Engineer: The target is a ribosomal L7Ae/L30e/S12e/Gadd45 family protein from Eubacteriales: MRSKINSYLGFAKKSGNLMSGINTCIFGISKGKVKLVILAEDISENSEKKIMKEIRKHGVRYVKYGRGDDLSHAVGTSGRSVFAVCDDNFMKVILDEINRESE

The starting binder is a nanobody, numbered sequentially along its chain: QVQLQESGGGLVQPGGSLRLSCAASGFKFGFLGESWVRQAPGEGREWVSSIDLNGGELYYADSVKGRFTIARDNVKNTLYLLMDSLKSDDTAVYYCAKSVYFAVNSLDAHYWGQGTQVTVSS

Modelled complex:
Amino acid sequence: MRSKINSYLGFAKKSGNLMSGINTCIFGISKGKVKLVILAEDISENSEKKIMKEIRKHGVRYVKYGRGDDLSHAVGTSGRSVFAVCDDNFMKVILDEINRESE
Amino acid sequence: QVQLQESGGGLVQPGGSLRLSCAASGFKFGFLGESWVRQAPGEGREWVSSIDLNGGELYYADSVKGRFTIARDNVKNTLYLLMDSLKSDDTAVYYCAKSVYFAVNSLDAHYWGQGTQVTVSS
Repeated sequence: MRSKINSYLGFAKKSGNLMSGINTCIFGISKGKVKLVILAEDISENSEKKIMKEIRKHGVRYVKYGRGDDLSHAVGTSGRSVFAVCDDNFMKVILDEINRESE
Repeated sequence: QVQLQESGGGLVQPGGSLRLSCAASGFKFGFLGESWVRQAPGEGREWVSSIDLNGGELYYADSVKGRFTIARDNVKNTLYLLMDSLKSDDTAVYYCAKSVYFAVNSLDAHYWGQGTQVTVSS
């Protein structure tokens, strides 16, 4: 079954409302652009510690969801474990759909 | 169907202790942010304590730091709030809350329990 979340991520990327990659997301967090951080469930311990430092410092919302390669594919990249949504409307629909999947 | 059920509230004297429990059922998968939130009579909700998504960090409101301890038992799928040195200002309905996301001191959540009453009076 194709995930609605992957489609939302694709649309967010095409509209300039998504960042991918840990260093890019850290920069976006520091600039106040990020509404939601998505961490792949299979993120490495070192990468997780690095991004969590910035998340805690700035109080940004985050989820752990999906596999890094699935998420990377959905947004047209590879090898990424950290993604950042920069738009309230995309954040809302993504969180609603993740919640529906967890039920 | 996801359900959260609080228990352990009651009437205690100042300086007393209580342990609140929140039993969870009906979850499929996911990393959940877990929180305790309280609401005193005639007031808005107040964030009390949280555990982040992977259980590595514990957060407390300044008003309860050093007196309350949040804990999770993954085997029993139960969230706890251990409350020591209770004061009259701690009188409130205490709610457990869970979300698929985490944000520090957030009052928004996807799932809420019905609440358990804690009353601290001499």

Analyst: Every structure and effect on binding described here comes from computation rather than experiment.

Engineer: Are the binder substitutions Y101W and A103Q, both in CDR3, predicted to strengthen or weaken binding?

Analyst: They are predicted to strengthen it greatly, and this variant becomes the template for further substitutions. W101 rests against target R61 and L95, as the tyrosine does. Q103 keeps alanine's contact with target R61 and adds hydrogen bonds to that residue and the target's G59 backbone. Elsewhere, binder L32 gains contacts with target Y62 and V63, while binder K28 loses some with target S102 and E103. Neither substitution can take the credit alone.

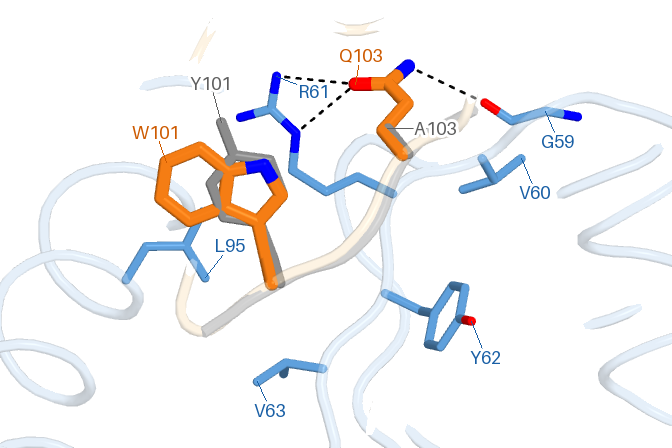
Y101W and A103Q near target G59, R61 and L95, with old side chains gray, new ones orange and target residues blue. Only one of the repeated predictions is pictured each time, with dashes for its possible hydrogen bonds; the text counts only contacts that most of the models share.

Engineer: True or false: W101E would boost affinity.

Analyst: False; predicted affinity goes down, so W101 stays. Glutamate still touches target R61 and L95, but a small charged group probably covers the leucine and the arginine's hydrocarbon stem less well than a broad ring.

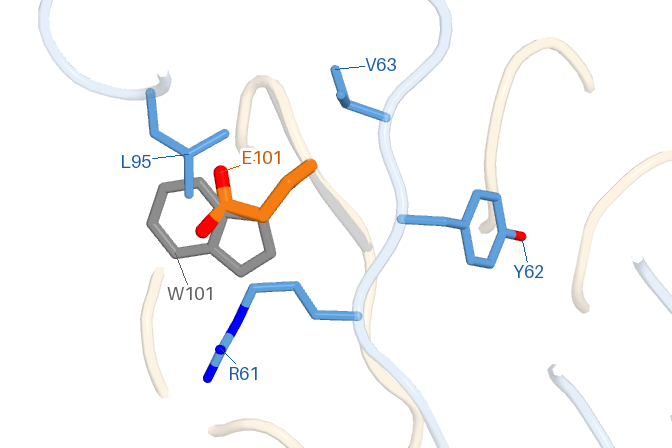
W101E beside target R61 and L95.

Engineer: Is a variant with Y59D in CDR2 and F102M in CDR3 going to bind worse?

Analyst: Yes, far worse in the prediction, and both are dropped. In the template, binder Y59 only grazes target R56, while binder F102 lies against target Y62 and shares a backbone hydrogen bond with it. The variant cannot be placed reliably. Losing the aromatic packing may matter, but this step doesn't separate the two substitutions.

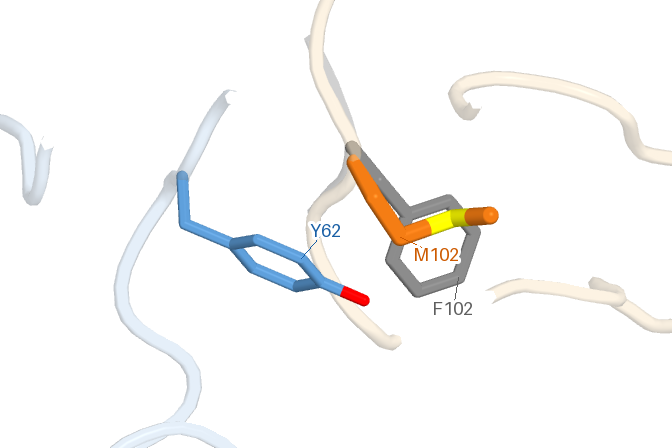
F102M beside target Y62.

Engineer: What happens to binding if we go with H110D in CDR3?

Analyst: It is predicted to improve, and D110 joins the template. Histidine sits against target N99, whereas aspartate hardly reaches it, so the contacts don't explain the gain.

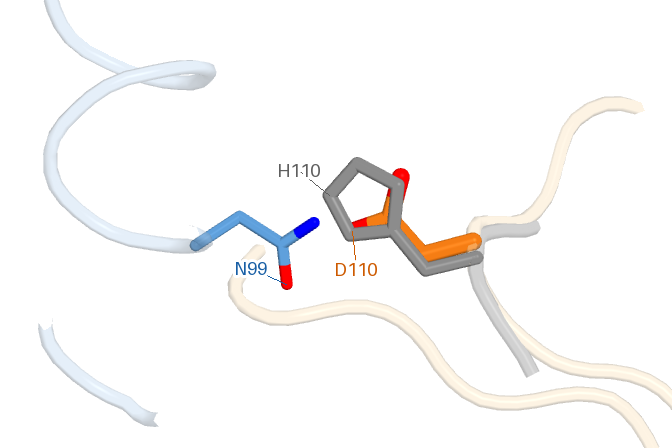
H110D beside target N99.

Engineer: Does F31D, in CDR1, strengthen or weaken binding?

Analyst: Neither; predicted binding stays about the same, and the template keeps F31. Its ring leans on target E41 and K64, while aspartate only brushes the lysine. That packing apparently adds little.

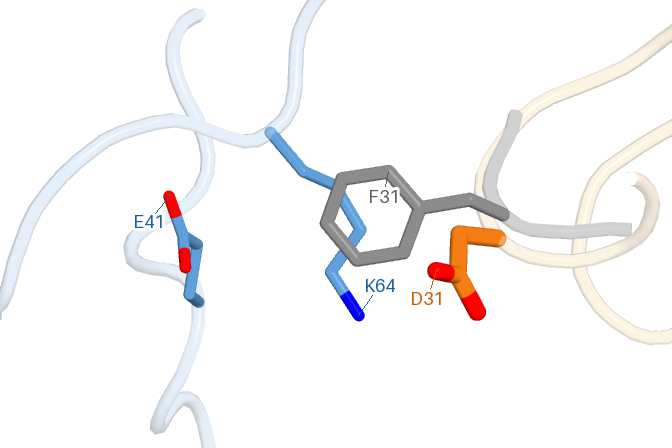
F31D near target E41 and K64.

Engineer: True or false: D52Y in CDR2 would raise affinity.

Analyst: False; computed affinity falls sharply, so D52 stays. The aspartate forms a salt bridge with target R56, and the tyrosine variant has no dependable binding position. Tyrosine removes the charge and adds bulk, and either could be responsible.

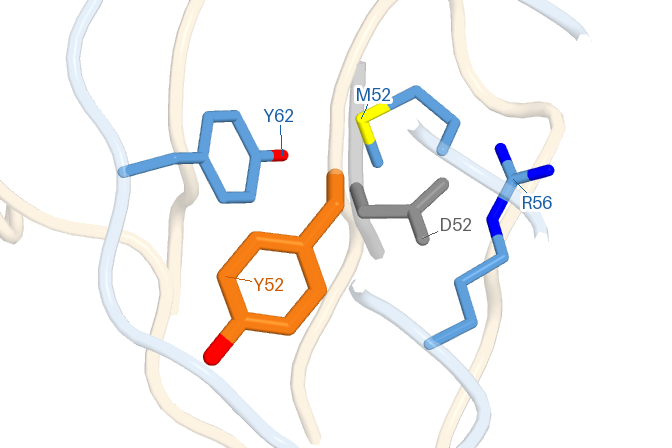
D52Y laid onto the template's pose, near target M52, R56 and Y62.

Engineer: Is the binder going to do worse with W101Y and Q103A, which restore the starting residues there?

Analyst: Yes, it is expected to bind far worse, and the template stands. The reversal shrinks the ring facing target R61 and L95 and removes the amide that bonds to target G59 and R61. No clear pose emerges. This supports the pair's value, again without apportioning it.

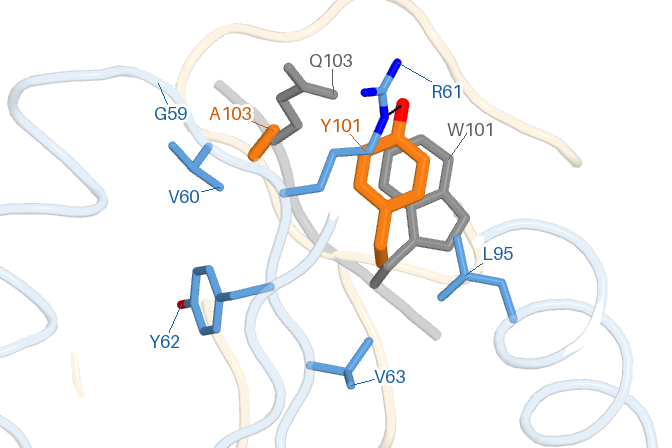
W101Y and Q103A near target G59, R61 and L95.

Engineer: What happens with Q103D alone?

Analyst: Predicted binding gets much weaker, so Q103 stays. A negative charge might seem suited to target R61, yet the variant's placement is uncertain. Aspartate is shorter than glutamine and lacks its hydrogen bond donor, so it probably cannot link the target's G59 backbone and R61 in the same way.

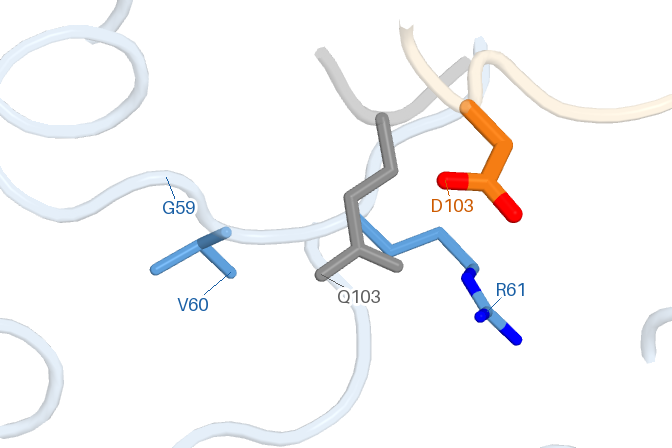
Q103D beside target G59, V60 and R61.

Engineer: Is F29S, in CDR1, predicted to strengthen or weaken binding?

Analyst: It is predicted to strengthen it greatly, and S29 enters the template. Phenylalanine has no consistent target contact, whereas serine makes a backbone hydrogen bond to target S102. Neighbouring binder K28 gains hydrogen bonds to target N99 and S102. Meanwhile, binder F31 leaves target E41 and K64, and binder L32 loses its backbone bond to target Y62. The smaller residue may let the loop settle closer to the target's C-terminal helix.

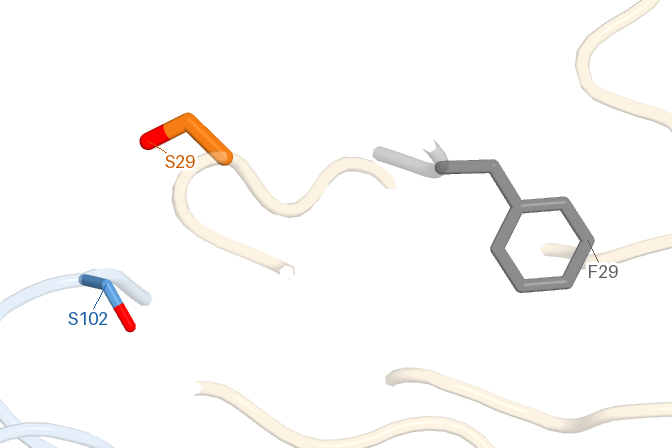
F29S near target S102, with the old binder laid onto the new pose.

Engineer: True or false: N54Y in CDR2 would boost affinity.

Analyst: False; modelled affinity stays about level, and N54 is kept. Asparagine hydrogen bonds to target E48 and Y62 and touches target K64. Tyrosine bonds to the target's E48 and K64 and lies against all three. There seems to be room for a larger polar residue, but the extra contact brings no clear benefit.

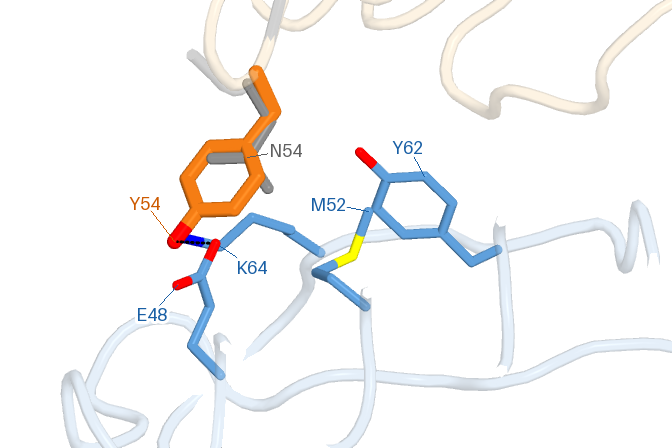
N54Y among target E48, Y62 and K64.

Engineer: Is a variant with L32D in CDR1 and F102G in CDR3 going to bind worse?

Analyst: Yes, predicted binding is far worse, and neither is carried forward. Binder L32 covers target Y62 and V63, and binder F102 meets that same tyrosine. The variant has no trustworthy pose. Aspartate puts a charge at a hydrophobic contact, while glycine removes a ring and may loosen the backbone pairing. Either or both could do the damage.

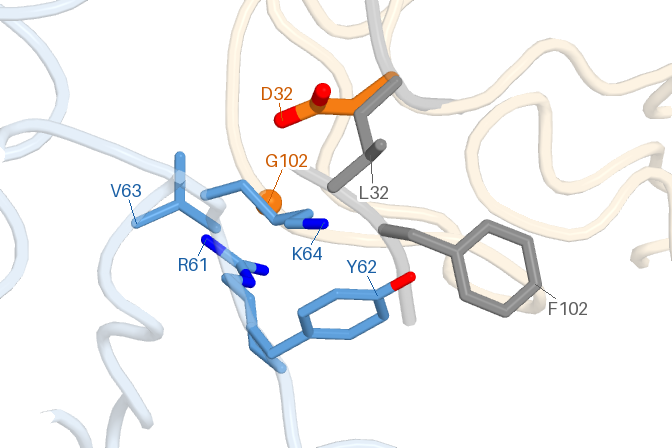
L32D and F102G laid onto the template's pose, near target Y62 and V63.

Engineer: What happens to binding with D52W?

Analyst: It is expected to get much weaker, so D52 remains. In the current template, this aspartate nestles against target Y62 and hydrogen bonds to it. With tryptophan the binder's position is unresolved, plausibly because the ring is too large for the space.

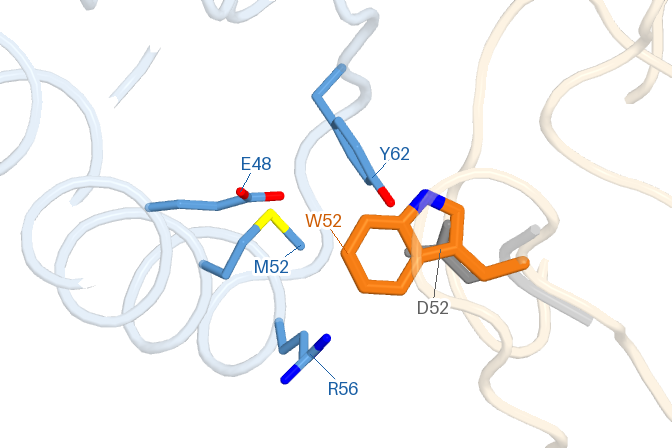
D52W near target M52, R56 and Y62.

Engineer: Do K28H in CDR1 and D108E in CDR3 together strengthen or weaken binding?

Analyst: Neither; predicted binding is roughly unchanged, and the template stays as it is. Histidine keeps a hydrogen bond to target N99, loses lysine's bond to that residue's backbone, and touches target S102 instead of bonding to it. Glutamate preserves binder D108's salt bridge with target R61. Binder S29 gains bonds to the target's S102 backbone and binder D110 settles against target N99, which may offset the losses.

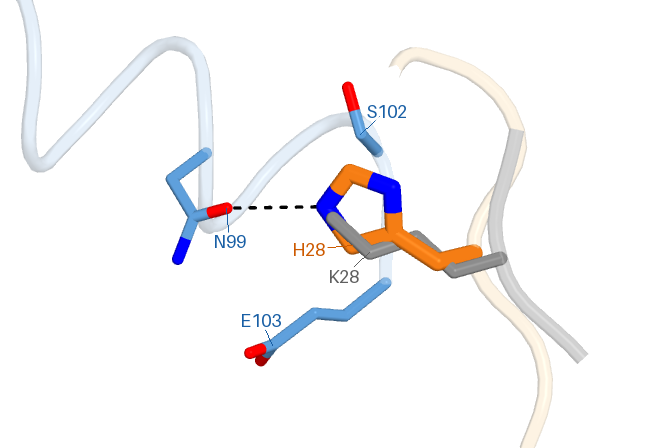
K28H near target N99, S102 and E103.

Engineer: True or false: N54D would increase affinity.

Analyst: False; predicted affinity drops steeply, and N54 stays. The variant yields no reliable complex. Asparagine and tyrosine can both donate a hydrogen bond to target E48, whereas aspartate would face it with a like charge. That probably explains why this small change costs so much when the bulkier tyrosine is tolerated.

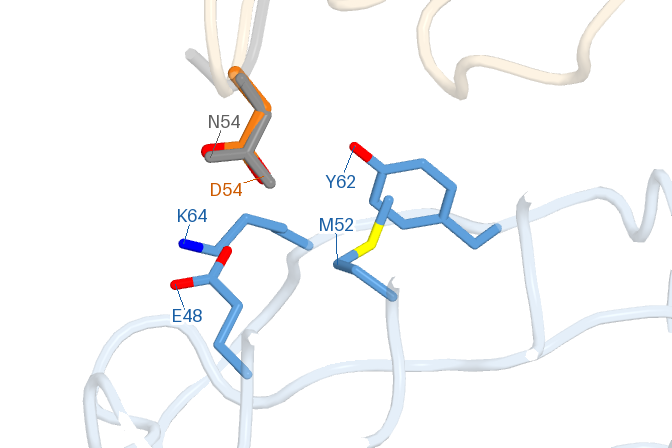
N54D laid onto the template's pose, near target E48, Y62 and K64.

Engineer: Is the W101D variant going to bind worse?

Analyst: Yes, far worse by prediction, so the template keeps W101. Tryptophan spans target R61 and L95, while the aspartate variant finds no settled placement. Aspartate carries glutamate's charge on an even shorter chain, so it presumably offers this patch still less nonpolar surface.

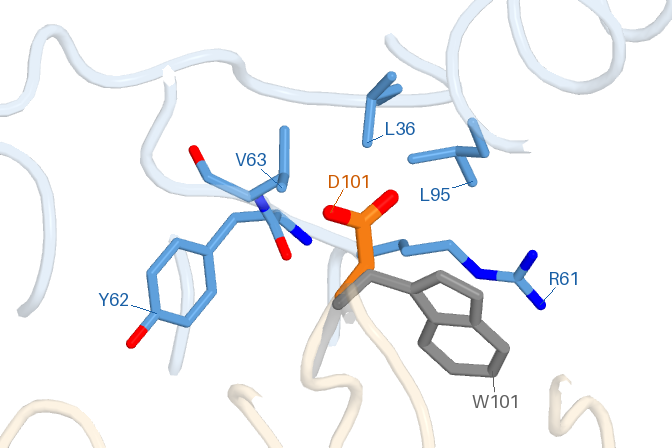
W101D laid onto the template's pose, near target L36, R61 and L95.

Engineer: What happens if we go with D52F?

Analyst: Computed binding gets much weaker, and D52 is retained. Phenylalanine still touches target Y62 but cannot make aspartate's hydrogen bond to it. Nearby, binder N54 loses its contacts with target E48, Y62 and K64. Together with the tyrosine and tryptophan results, this suggests that a large ring here disrupts CDR2's polar contacts.

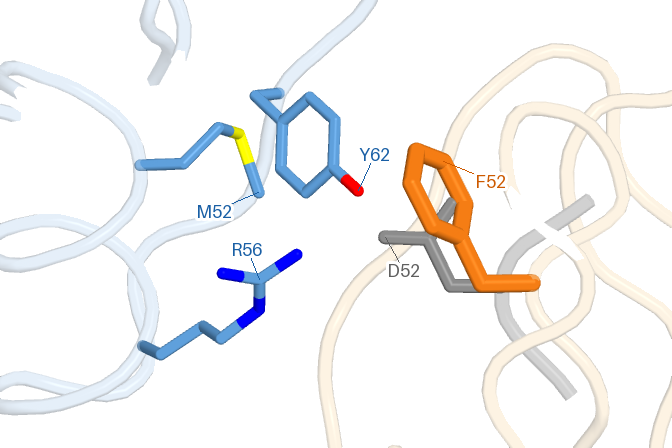
D52F near target M52, R56 and Y62.

Engineer: Which design comes out best overall?

Analyst: The template carrying F29S, Y101W, A103Q and H110D. It is predicted to bind far better than the starting nanobody, with a confidently modelled interface.

Its sequence is: QVQLQESGGGLVQPGGSLRLSCAASGFKSGFLGESWVRQAPGEGREWVSSIDLNGGELYYADSVKGRFTIARDNVKNTLYLLMDSLKSDDTAVYYCAKSVWFQVNSLDADYWGQGTQVTVSS

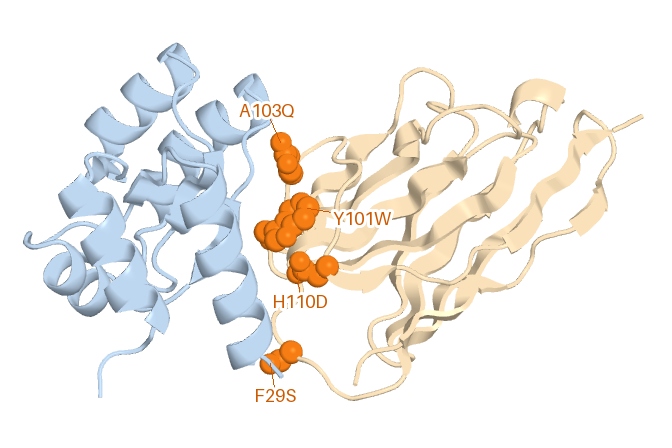
The final complex, with the target pale blue, the binder pale orange and side chains that differ from the start as orange spheres.

Engineer: What does this target want from a binder?

Analyst: The predictions favor hydrophobic packing and well-matched hydrogen bonds around the target's R61 to K64 stretch. In the binder's CDR3, that means a broad ring at 101, against target R61 and L95, paired with glutamine at 103. Binder L32 and F102 cover target Y62 and appear worth keeping, though neither is tested alone. In CDR2, the predictions favor the small, polar aspartate at 52 and a hydrogen bond donor at 54, facing target E48. Beside the target's C-terminal helix, they favor serine at binder position 29 and, for unclear reasons, aspartate at 110.

They disfavor aromatic residues at binder position 52 and acidic ones at 54, 101 and 103, even with a target lysine or arginine close by.